# Mutations at the interface of a minibinder with tRNA (guanine-N(7)-)-methyltransferase

The target is tRNA (guanine-N(7)-)-methyltransferase from Clostridium perfringens.

Target sequence: MRMRRKPWARPELEACDFFVANPKENKGNWKNTFKNTENPIYLELGCGKGTFMAVHGSDHPNINYIAIDIKDEVLVLAKRNIEKAYEEKNKALDNVKLMPQEIALIDTILDSNDKIERIYINFCNPWPKDRHKKRRLTHPRQLTKYRDFLVDGGEIHFKTDDDELFEESLEYFKECNFEITYITRDLHNSGYEYNVVTEHEEMFSKQGIKIKFLIAKKL

Starting binder sequence: MLFTNMEEGRSRELFEAVRQQALALVEALQAEEDHEYSEERRAAIEARQEAIYDRLAEQFDLDPEQQLEVRVDFLWFFKYGGGYDYLYNQ

Modelled complex:
Amino acid sequence: MRMRRKPWARPELEACDFFVANPKENKGNWKNTFKNTENPIYLELGCGKGTFMAVHGSDHPNINYIAIDIKDEVLVLAKRNIEKAYEEKNKALDNVKLMPQEIALIDTILDSNDKIERIYINFCNPWPKDRHKKRRLTHPRQLTKYRDFLVDGGEIHFKTDDDELFEESLEYFKECNFEITYITRDLHNSGYEYNVVTEHEEMFSKQGIKIKFLIAKKL
Amino acid sequence: MLFTNMEEGRSRELFEAVRQQALALVEALQAEEDHEYSEERRAAIEARQEAIYDRLAEQFDLDPEQQLEVRVDFLWFFKYGGGYDYLYNQ
Repeated sequence: MRMRRKPWARPELEACDFFVANPKENKGNWKNTFKNTENPIYLELGCGKGTFMAVHGSDHPNINYIAIDIKDEVLVLAKRNIEKAYEEKNKALDNVKLMPQEIALIDTILDSNDKIERIYINFCNPWPKDRHKKRRLTHPRQLTKYRDFLVDGGEIHFKTDDDELFEESLEYFKECNFEITYITRDLHNSGYEYNVVTEHEEMFSKQGIKIKFLIAKKL
Repeated sequence: MLFTNMEEGRSRELFEAVRQQALALVEALQAEEDHEYSEERRAAIEARQEAIYDRLAEQFDLDPEQQLEVRVDFLWFFKYGGGYDYLYNQ
């Protein structure tokens, strides 16, 4: 039987203890949805298959994570990969929330009471055509929304292989009053040790494509 | 592991096939004369994507989980290669 529709994906997600089907209900109160309410909250925008979150969540029980993507079939894979990583490490899965959300509408689920301390943006859609560049996760339209829930001195960690996206994003961060506190155009040769290498990133590296990375601090 | 329940060598072969098929579709869309957005064109593109998924599933004898993994990886390559420019009006 061919897999043309995914009617099973949402039921699997809704049976998942850390999946949040209606994230709007927690706006301004995400701290209290976690077992450890004193942990800082980090946000991953576009979690994909959950490779980054599976490693970071399971390695850092003292940090609470919100992981966001749009499609149920993507989120189901993220759910399974996160579960697998926690099981393999024999860790309690109580510091990750997984949810569906269009990032352009992120301000419908987060506000300044949520006090996000760090945002991860890994290999987001570069949107190369000019008419679509406002859709970029680093575009000023989005950055101004992120500033509303990001704490003072909070950070955005941004990683991509795309040169145009990276260079234009540098200007976006400056325009929106972020300070670039770390930058490299060759992440894998930079000495930066907290990089989680995904299968897509490994592919770029094997092709000789350098990965660009920066940390932008909210002023 | 790139794909669930799949030998590493075969898994890498499938991953490369998925990438090549996704980028080939983006290239074909770039070469087409009519770039105007319409719901009909979006539906036609989506039908081409489904045909690719069907061919890969048959070629590699994929189970349902592997088919989901292929679809997700295909969409990632298609998106990252600029293919989403053809699925959205603005």

All structures and outcomes here are model-based predictions, and none has been tested experimentally.

## Binder helix 3 near target Lys6 and Arg80

R71Y replaces binder Arg71, a helix 3 residue that rests against target Lys6, bringing like charges together. The variant is predicted to gain affinity. Tyr71 packs against target Arg4 and Glu73, and binder Tyr53 also reaches Arg4. Relief of charge repulsion may help in this setting, as may the added packing. R71Y becomes the parent, the best design so far, on which further mutations are made and judged.

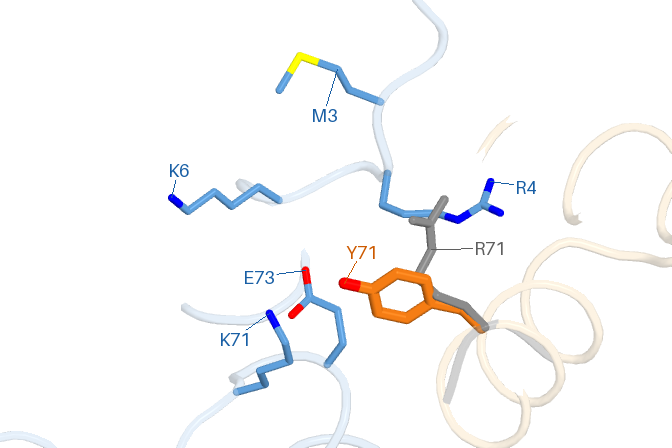
R71Y with target Arg4, Lys6 and Glu73, showing the old side chain in gray, the new one in orange and target residues in blue. Here and below, any dashes link polar atoms that lie close in one sampled model; the text goes by what most predictions agree on, which may be fewer bonds.

E65Q removes the charge of binder Glu65, which forms a salt bridge from helix 3 to target Arg80. Relative to the parent, the predicted outcome is a wash. Gln65 hydrogen-bonds to the same arginine, suggesting that a neutral polar partner is sufficient. The parent is unchanged.

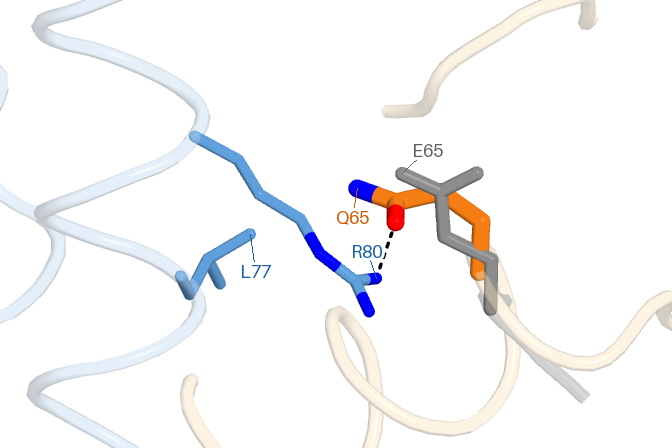
E65Q with target Leu77 and Arg80.

## The target surfaces around His132 and Trp8

D85Y alters binder Asp85 in helix 4, which lies against target Lys129 and His132 and hydrogen-bonds to the histidine. The variant is predicted to bind less avidly than the parent and is set aside. Tyr85 contacts target Trp127, His132 and Arg135, but loses the hydrogen bond and the Lys129 contact. A bulky ring may fit this polar site poorly, despite the surface it offers.

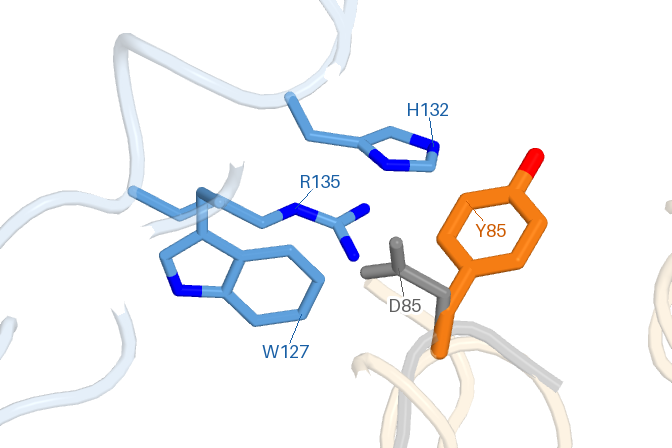
D85Y with target Trp127, His132 and Arg135, with the old binder laid onto the new pose.

L68V shortens binder Leu68, which sits in helix 3 against target Trp8, Glu73 and Leu77. The variant loses predicted affinity, so leucine stays. Val68 retains these neighbors and adds target Lys6, so the contacts do not readily explain the loss. Valine may fill the space less well, and its branching near the backbone is less favorable in a helix.

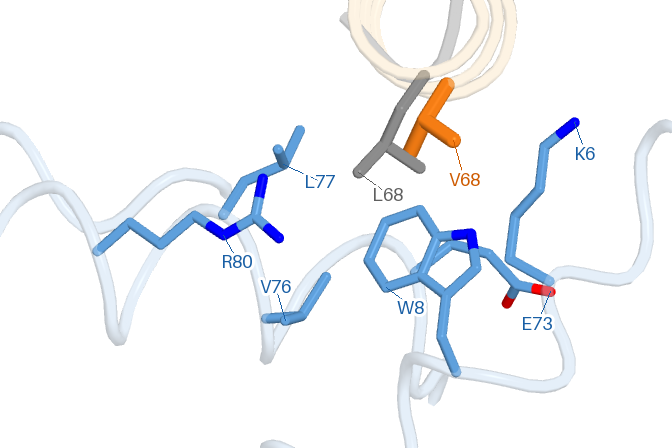
L68V with target Lys6, Trp8, Glu73 and Leu77.

D85L puts a hydrophobic side chain in place of binder Asp85, beside target Lys129 and His132. The computed binding outcome is a loss against the parent, and the mutation is dropped. Leu85 packs on target Trp127 and His132, giving up the hydrogen bond and the Lys129 contact. As with tyrosine, nonpolar packing seems a poor substitute for a compact polar group.

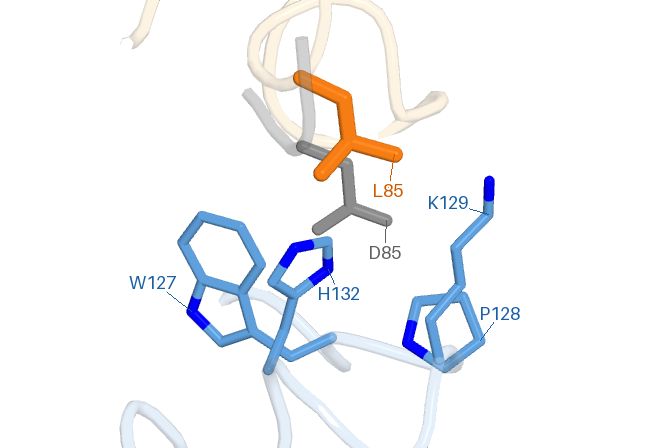
D85L with target Trp127, Lys129 and His132.

D85R reverses the charge of the same aspartate next to target Lys129 and His132. This variant is expected to bind far less avidly than the parent and is discarded. Arg85 brings a positive charge close to Lys129 and loses the His132 contact. Binder Glu50 and Asp54 also lose their salt bridges to target Arg4 and Arg2, respectively. Repulsion and bulk are plausible causes.

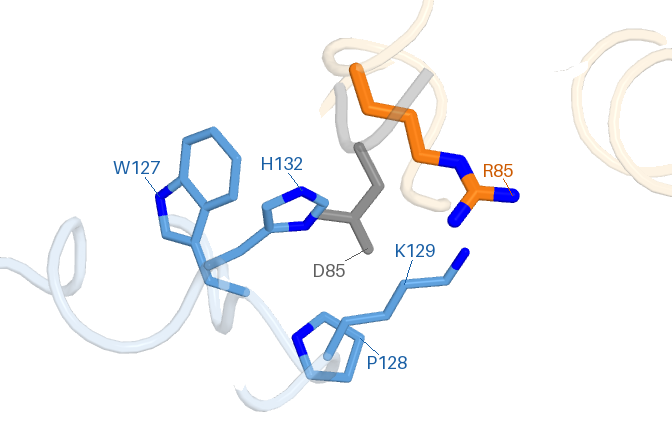
D85R with target Lys129 and His132.

D85S exchanges binder Asp85, the hydrogen-bond partner of target His132, for a small neutral residue. The variant is predicted to keep its affinity, and the parent is retained. Ser85 touches target Lys129 but no longer bonds to His132. Neither that bond nor the negative charge therefore appears essential, provided the side chain stays small and polar.

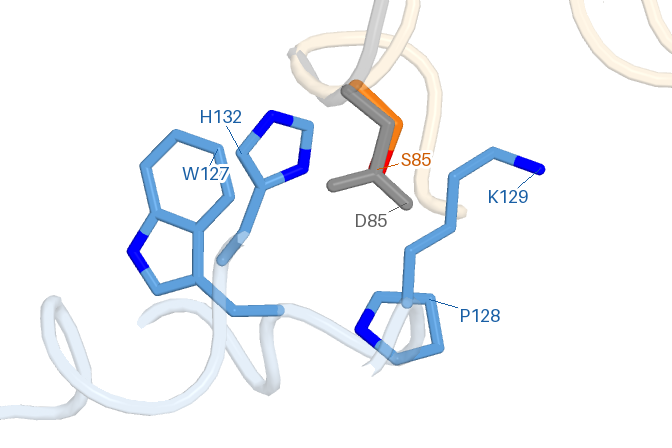
D85S with target Lys129 and His132.

## Packing along binder helices 3 and 4

V72R replaces binder Val72, which nestles from helix 3 among target Lys49, Glu73, Val74 and Leu77. Compared with the parent, the predicted outcome is a large loss, and the variant is abandoned. The model cannot place this binder on the target with confidence, so its contacts cannot be assessed. A long, charged side chain probably cannot be accommodated in a partly hydrophobic space occupied by valine.

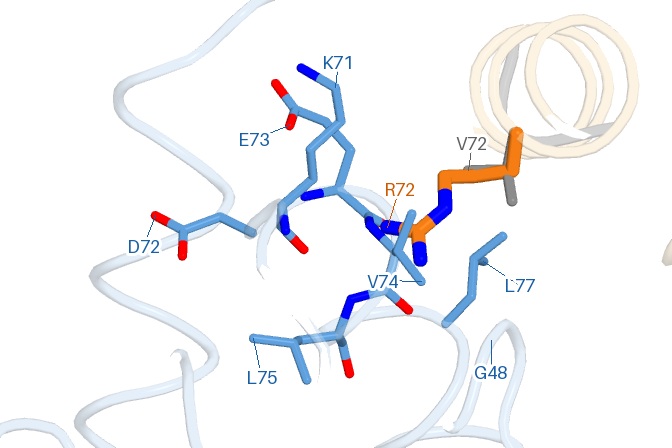
V72R with target Glu73, Val74 and Leu77, with the variant laid onto the earlier design's pose.

Y84K changes binder Tyr84, a helix 4 residue lying against target Trp127. The variant is predicted to bind less avidly than the parent, so tyrosine stays. Lys84 still reaches Trp127, but a flexible chain probably covers the tryptophan less effectively than an aromatic ring. It also adds positive charge near a lysine-rich part of the target.

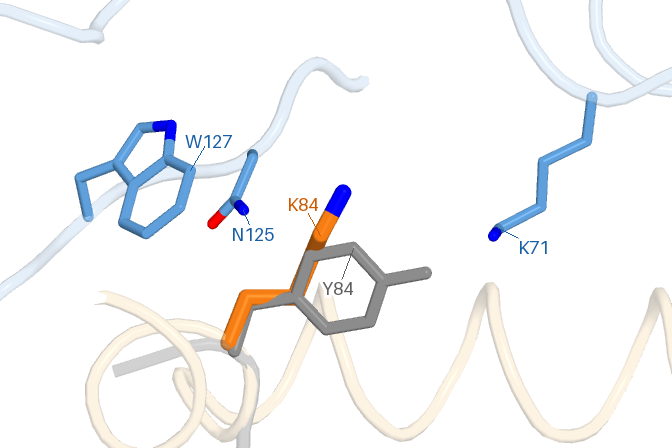
Y84K with target Lys71, Asn125 and Trp127.

L68G removes the binder side chain that packs against target Trp8, Glu73 and Leu77. The variant loses much of its predicted affinity and is not kept. Gly68 only grazes Trp8 and leaves the other neighbors untouched. The lost hydrophobic packing is the likely cause, perhaps compounded by glycine's tendency to destabilize helices.

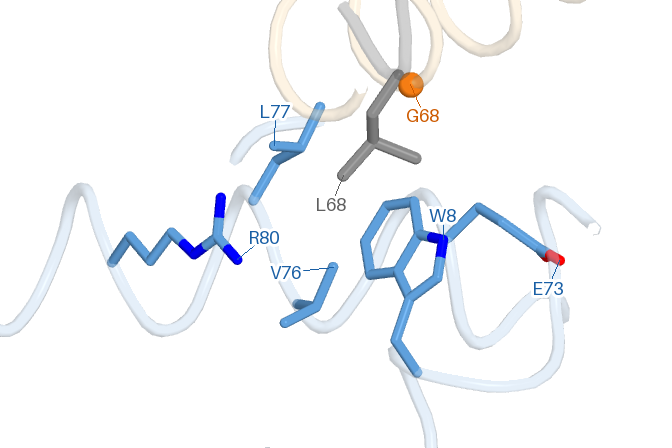
L68G with target Trp8, Glu73 and Leu77.

## The target's N-terminal region and the Lys129 loop

E50D shortens binder Glu50 in helix 2, which forms a salt bridge with target Arg4. The modelled outcome is little change in binding, and the parent stands. Asp50 pairs with target Arg2 and Arg5 instead. This arginine-rich stretch seems to offer an acidic side chain interchangeable partners.

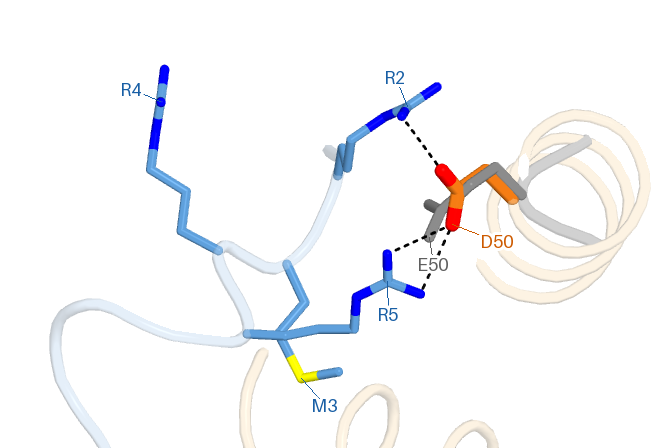
E50D with target Arg2, Arg4 and Arg5.

Y53W enlarges binder Tyr53, which rests on target Arg4 from helix 2. The variant is predicted to bind less avidly than the parent and is dropped. Trp53 still packs on Arg4, while binder Asp85 and Asn89 gain backbone hydrogen bonds to target Arg131. The salt bridge from binder Asp54 to target Arg2 disappears, but it also does so in D85S at no predicted cost. The contacts leave this result unexplained.

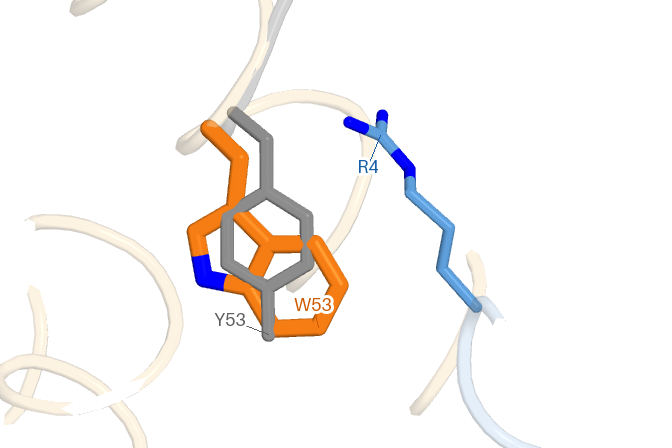
Y53W with target Arg4.

L68F introduces an aromatic ring where binder Leu68 meets target Trp8, Glu73 and Leu77. The variant is predicted to lose affinity, and leucine is again retained. Phe68 extends the contact to target Lys6 and Val76, but binder Val72 loses touch with target Val74. The ring may disturb neighboring packing. Together with the valine and glycine variants, this suggests that the site selects for shape as well as hydrophobicity.

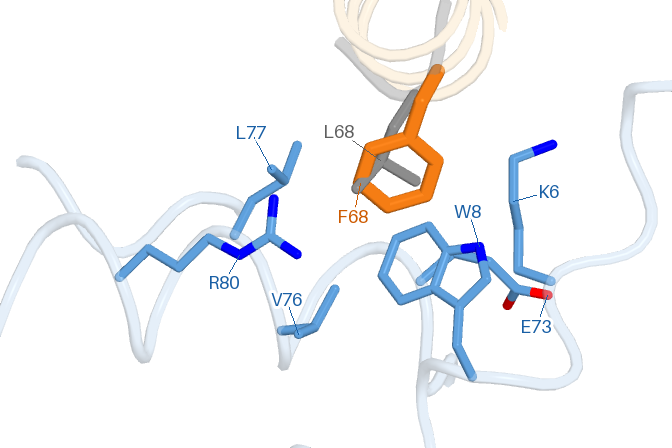
L68F with target Lys6, Trp8, Glu73, Val76 and Leu77.

D85K substitutes lysine for binder Asp85 at its contact with target Lys129 and His132. The computed outcome is a loss relative to the parent, which remains in place. Lys85 sits near the like charge of Lys129, the binder shifts on the target, and binder Lys79 parts from target Asn125. Repulsion probably contributes, as with arginine, although the predicted penalty is smaller.

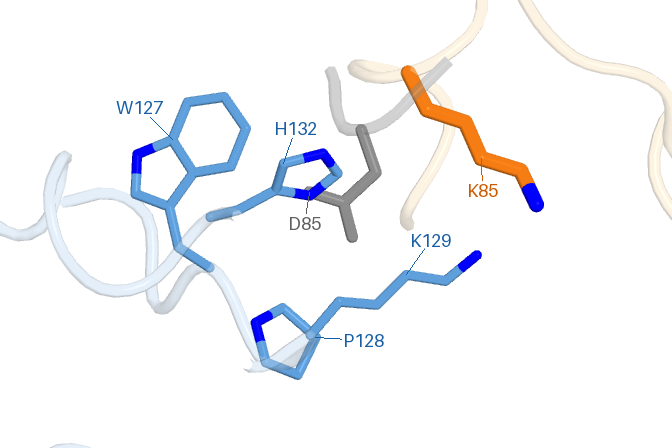
D85K with target Lys129 and His132.

Q67N shortens binder Gln67, a helix 3 residue that only brushes target Arg4. The variant is expected to bind about as well as the parent and is not carried forward. Asn67 makes no persistent contact with the target, suggesting that this peripheral position contributes little.

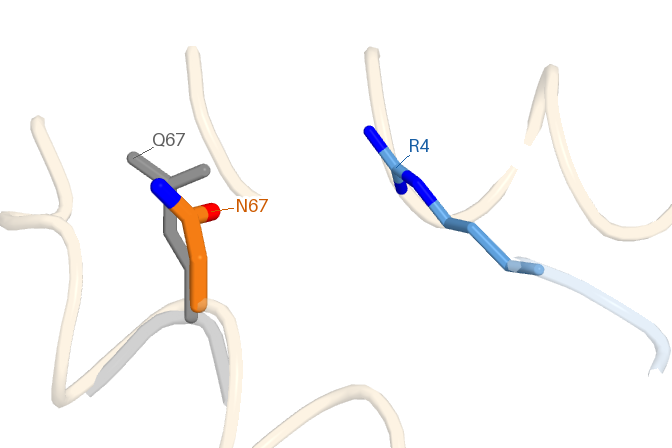
Q67N with target Arg4.

## Binder helix 3 near target Asp161 and Glu73

Y80R replaces binder Tyr80 in helix 3, which packs among target Phe123, Cys124, Pro126, Asp161 and Phe204 and hydrogen-bonds to Thr160 and Asp161. The variant gains predicted affinity. Binder Arg80 forms a salt bridge with Asp161 and hydrogen-bonds to the backbone of Phe123 and Cys124, while still packing against Phe123 and Phe204. Elsewhere, binder Leu2 gains a backbone hydrogen bond to target Glu199, and binder Arg19 reaches target Gln207. Arginine probably suits this pocket because it can lie against aromatic rings while its charged tip meets an acid and backbone carbonyls. This variant, carrying R71Y and Y80R, becomes the parent.

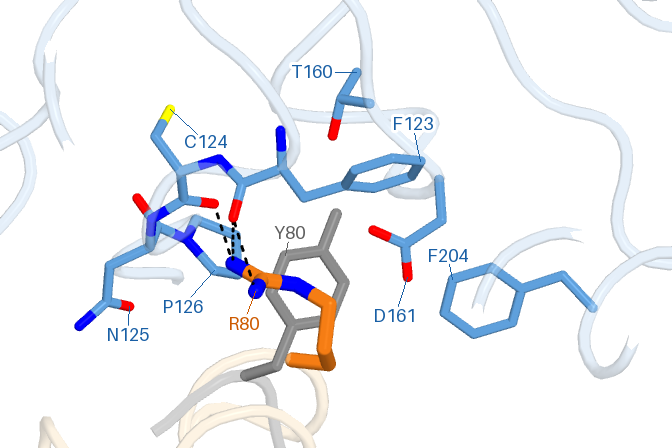
Y80R with target Phe123, Cys124, Thr160, Asp161 and Phe204.

Y71R restores the starting residue at binder position 71, where tyrosine now packs only against target Glu73. Against the new parent, the predicted outcome is a wash, and tyrosine is kept. Arg71 has no lasting target contact, and binder Phe77 loses contact with target His200. The earlier benefit of tyrosine thus seems to depend on context, possibly because arginine no longer crowds target Lys6 in this background.

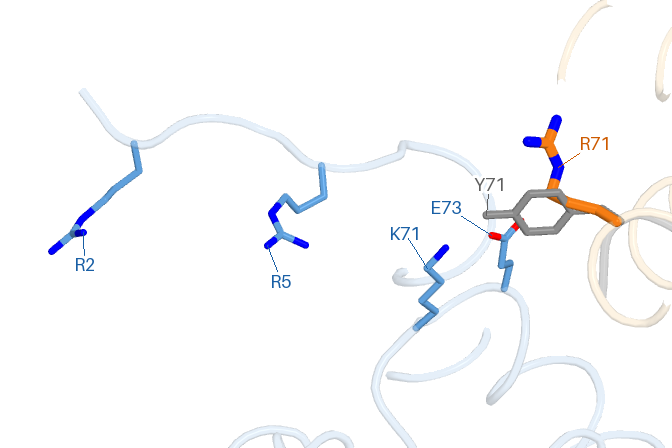
Y71R with target Arg2, Arg5, Lys71 and Glu73.

## The complex as a whole

The best design carries R71Y and Y80R. It is predicted to bind more strongly than the starting binder, with a confidently modelled interface.

Final binder sequence: MLFTNMEEGRSRELFEAVRQQALALVEALQAEEDHEYSEERRAAIEARQEAIYDRLAEQFDLDPEQQLEVYVDFLWFFKRGGGYDYLYNQ

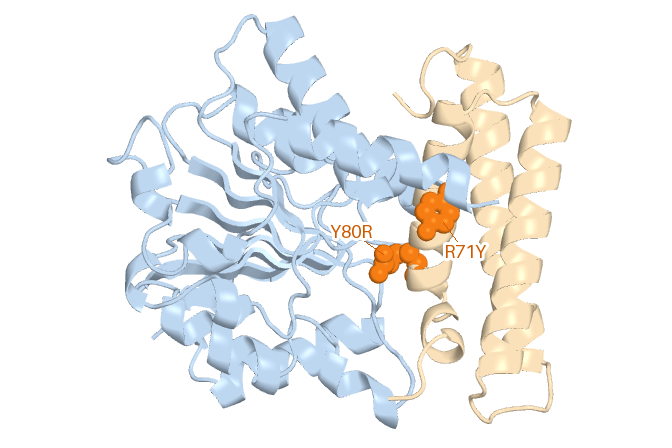
The final complex, with the target in pale blue, the binder in pale orange and side chains that differ from the start as orange spheres.

## What the target wants from a binder

The predictions favor an interface anchored by binder helix 3. At binder position 80, they favor arginine, which pairs with target Asp161 and bonds to the nearby backbone. Leucine at 68 and valine at 72 cover the target surface formed by Trp8, Val74 and Leu77. Smaller residues or phenylalanine at 68, and arginine at 72, all lower predicted affinity.

In binder helix 4, the predictions favor tyrosine over lysine at 84, against target Trp127. Position 85, beside target Lys129 and His132, prefers a small polar residue such as aspartate or serine. Bulky or positively charged side chains are best avoided there.

The periphery appears more tolerant. The binder accepts either acid at 50, glutamate or glutamine at 65, glutamine or asparagine at 67 and, once Y80R is present, tyrosine or arginine at 71. Position 53, however, favors tyrosine over tryptophan. Binder Phe15, Trp76 and Phe77 pack around target His200, and binder Asp73 pairs with target Lys49, but no variant tests these positions. Overall, the predictions favor side chains matched to the local shape and charge over those that simply touch more of the target.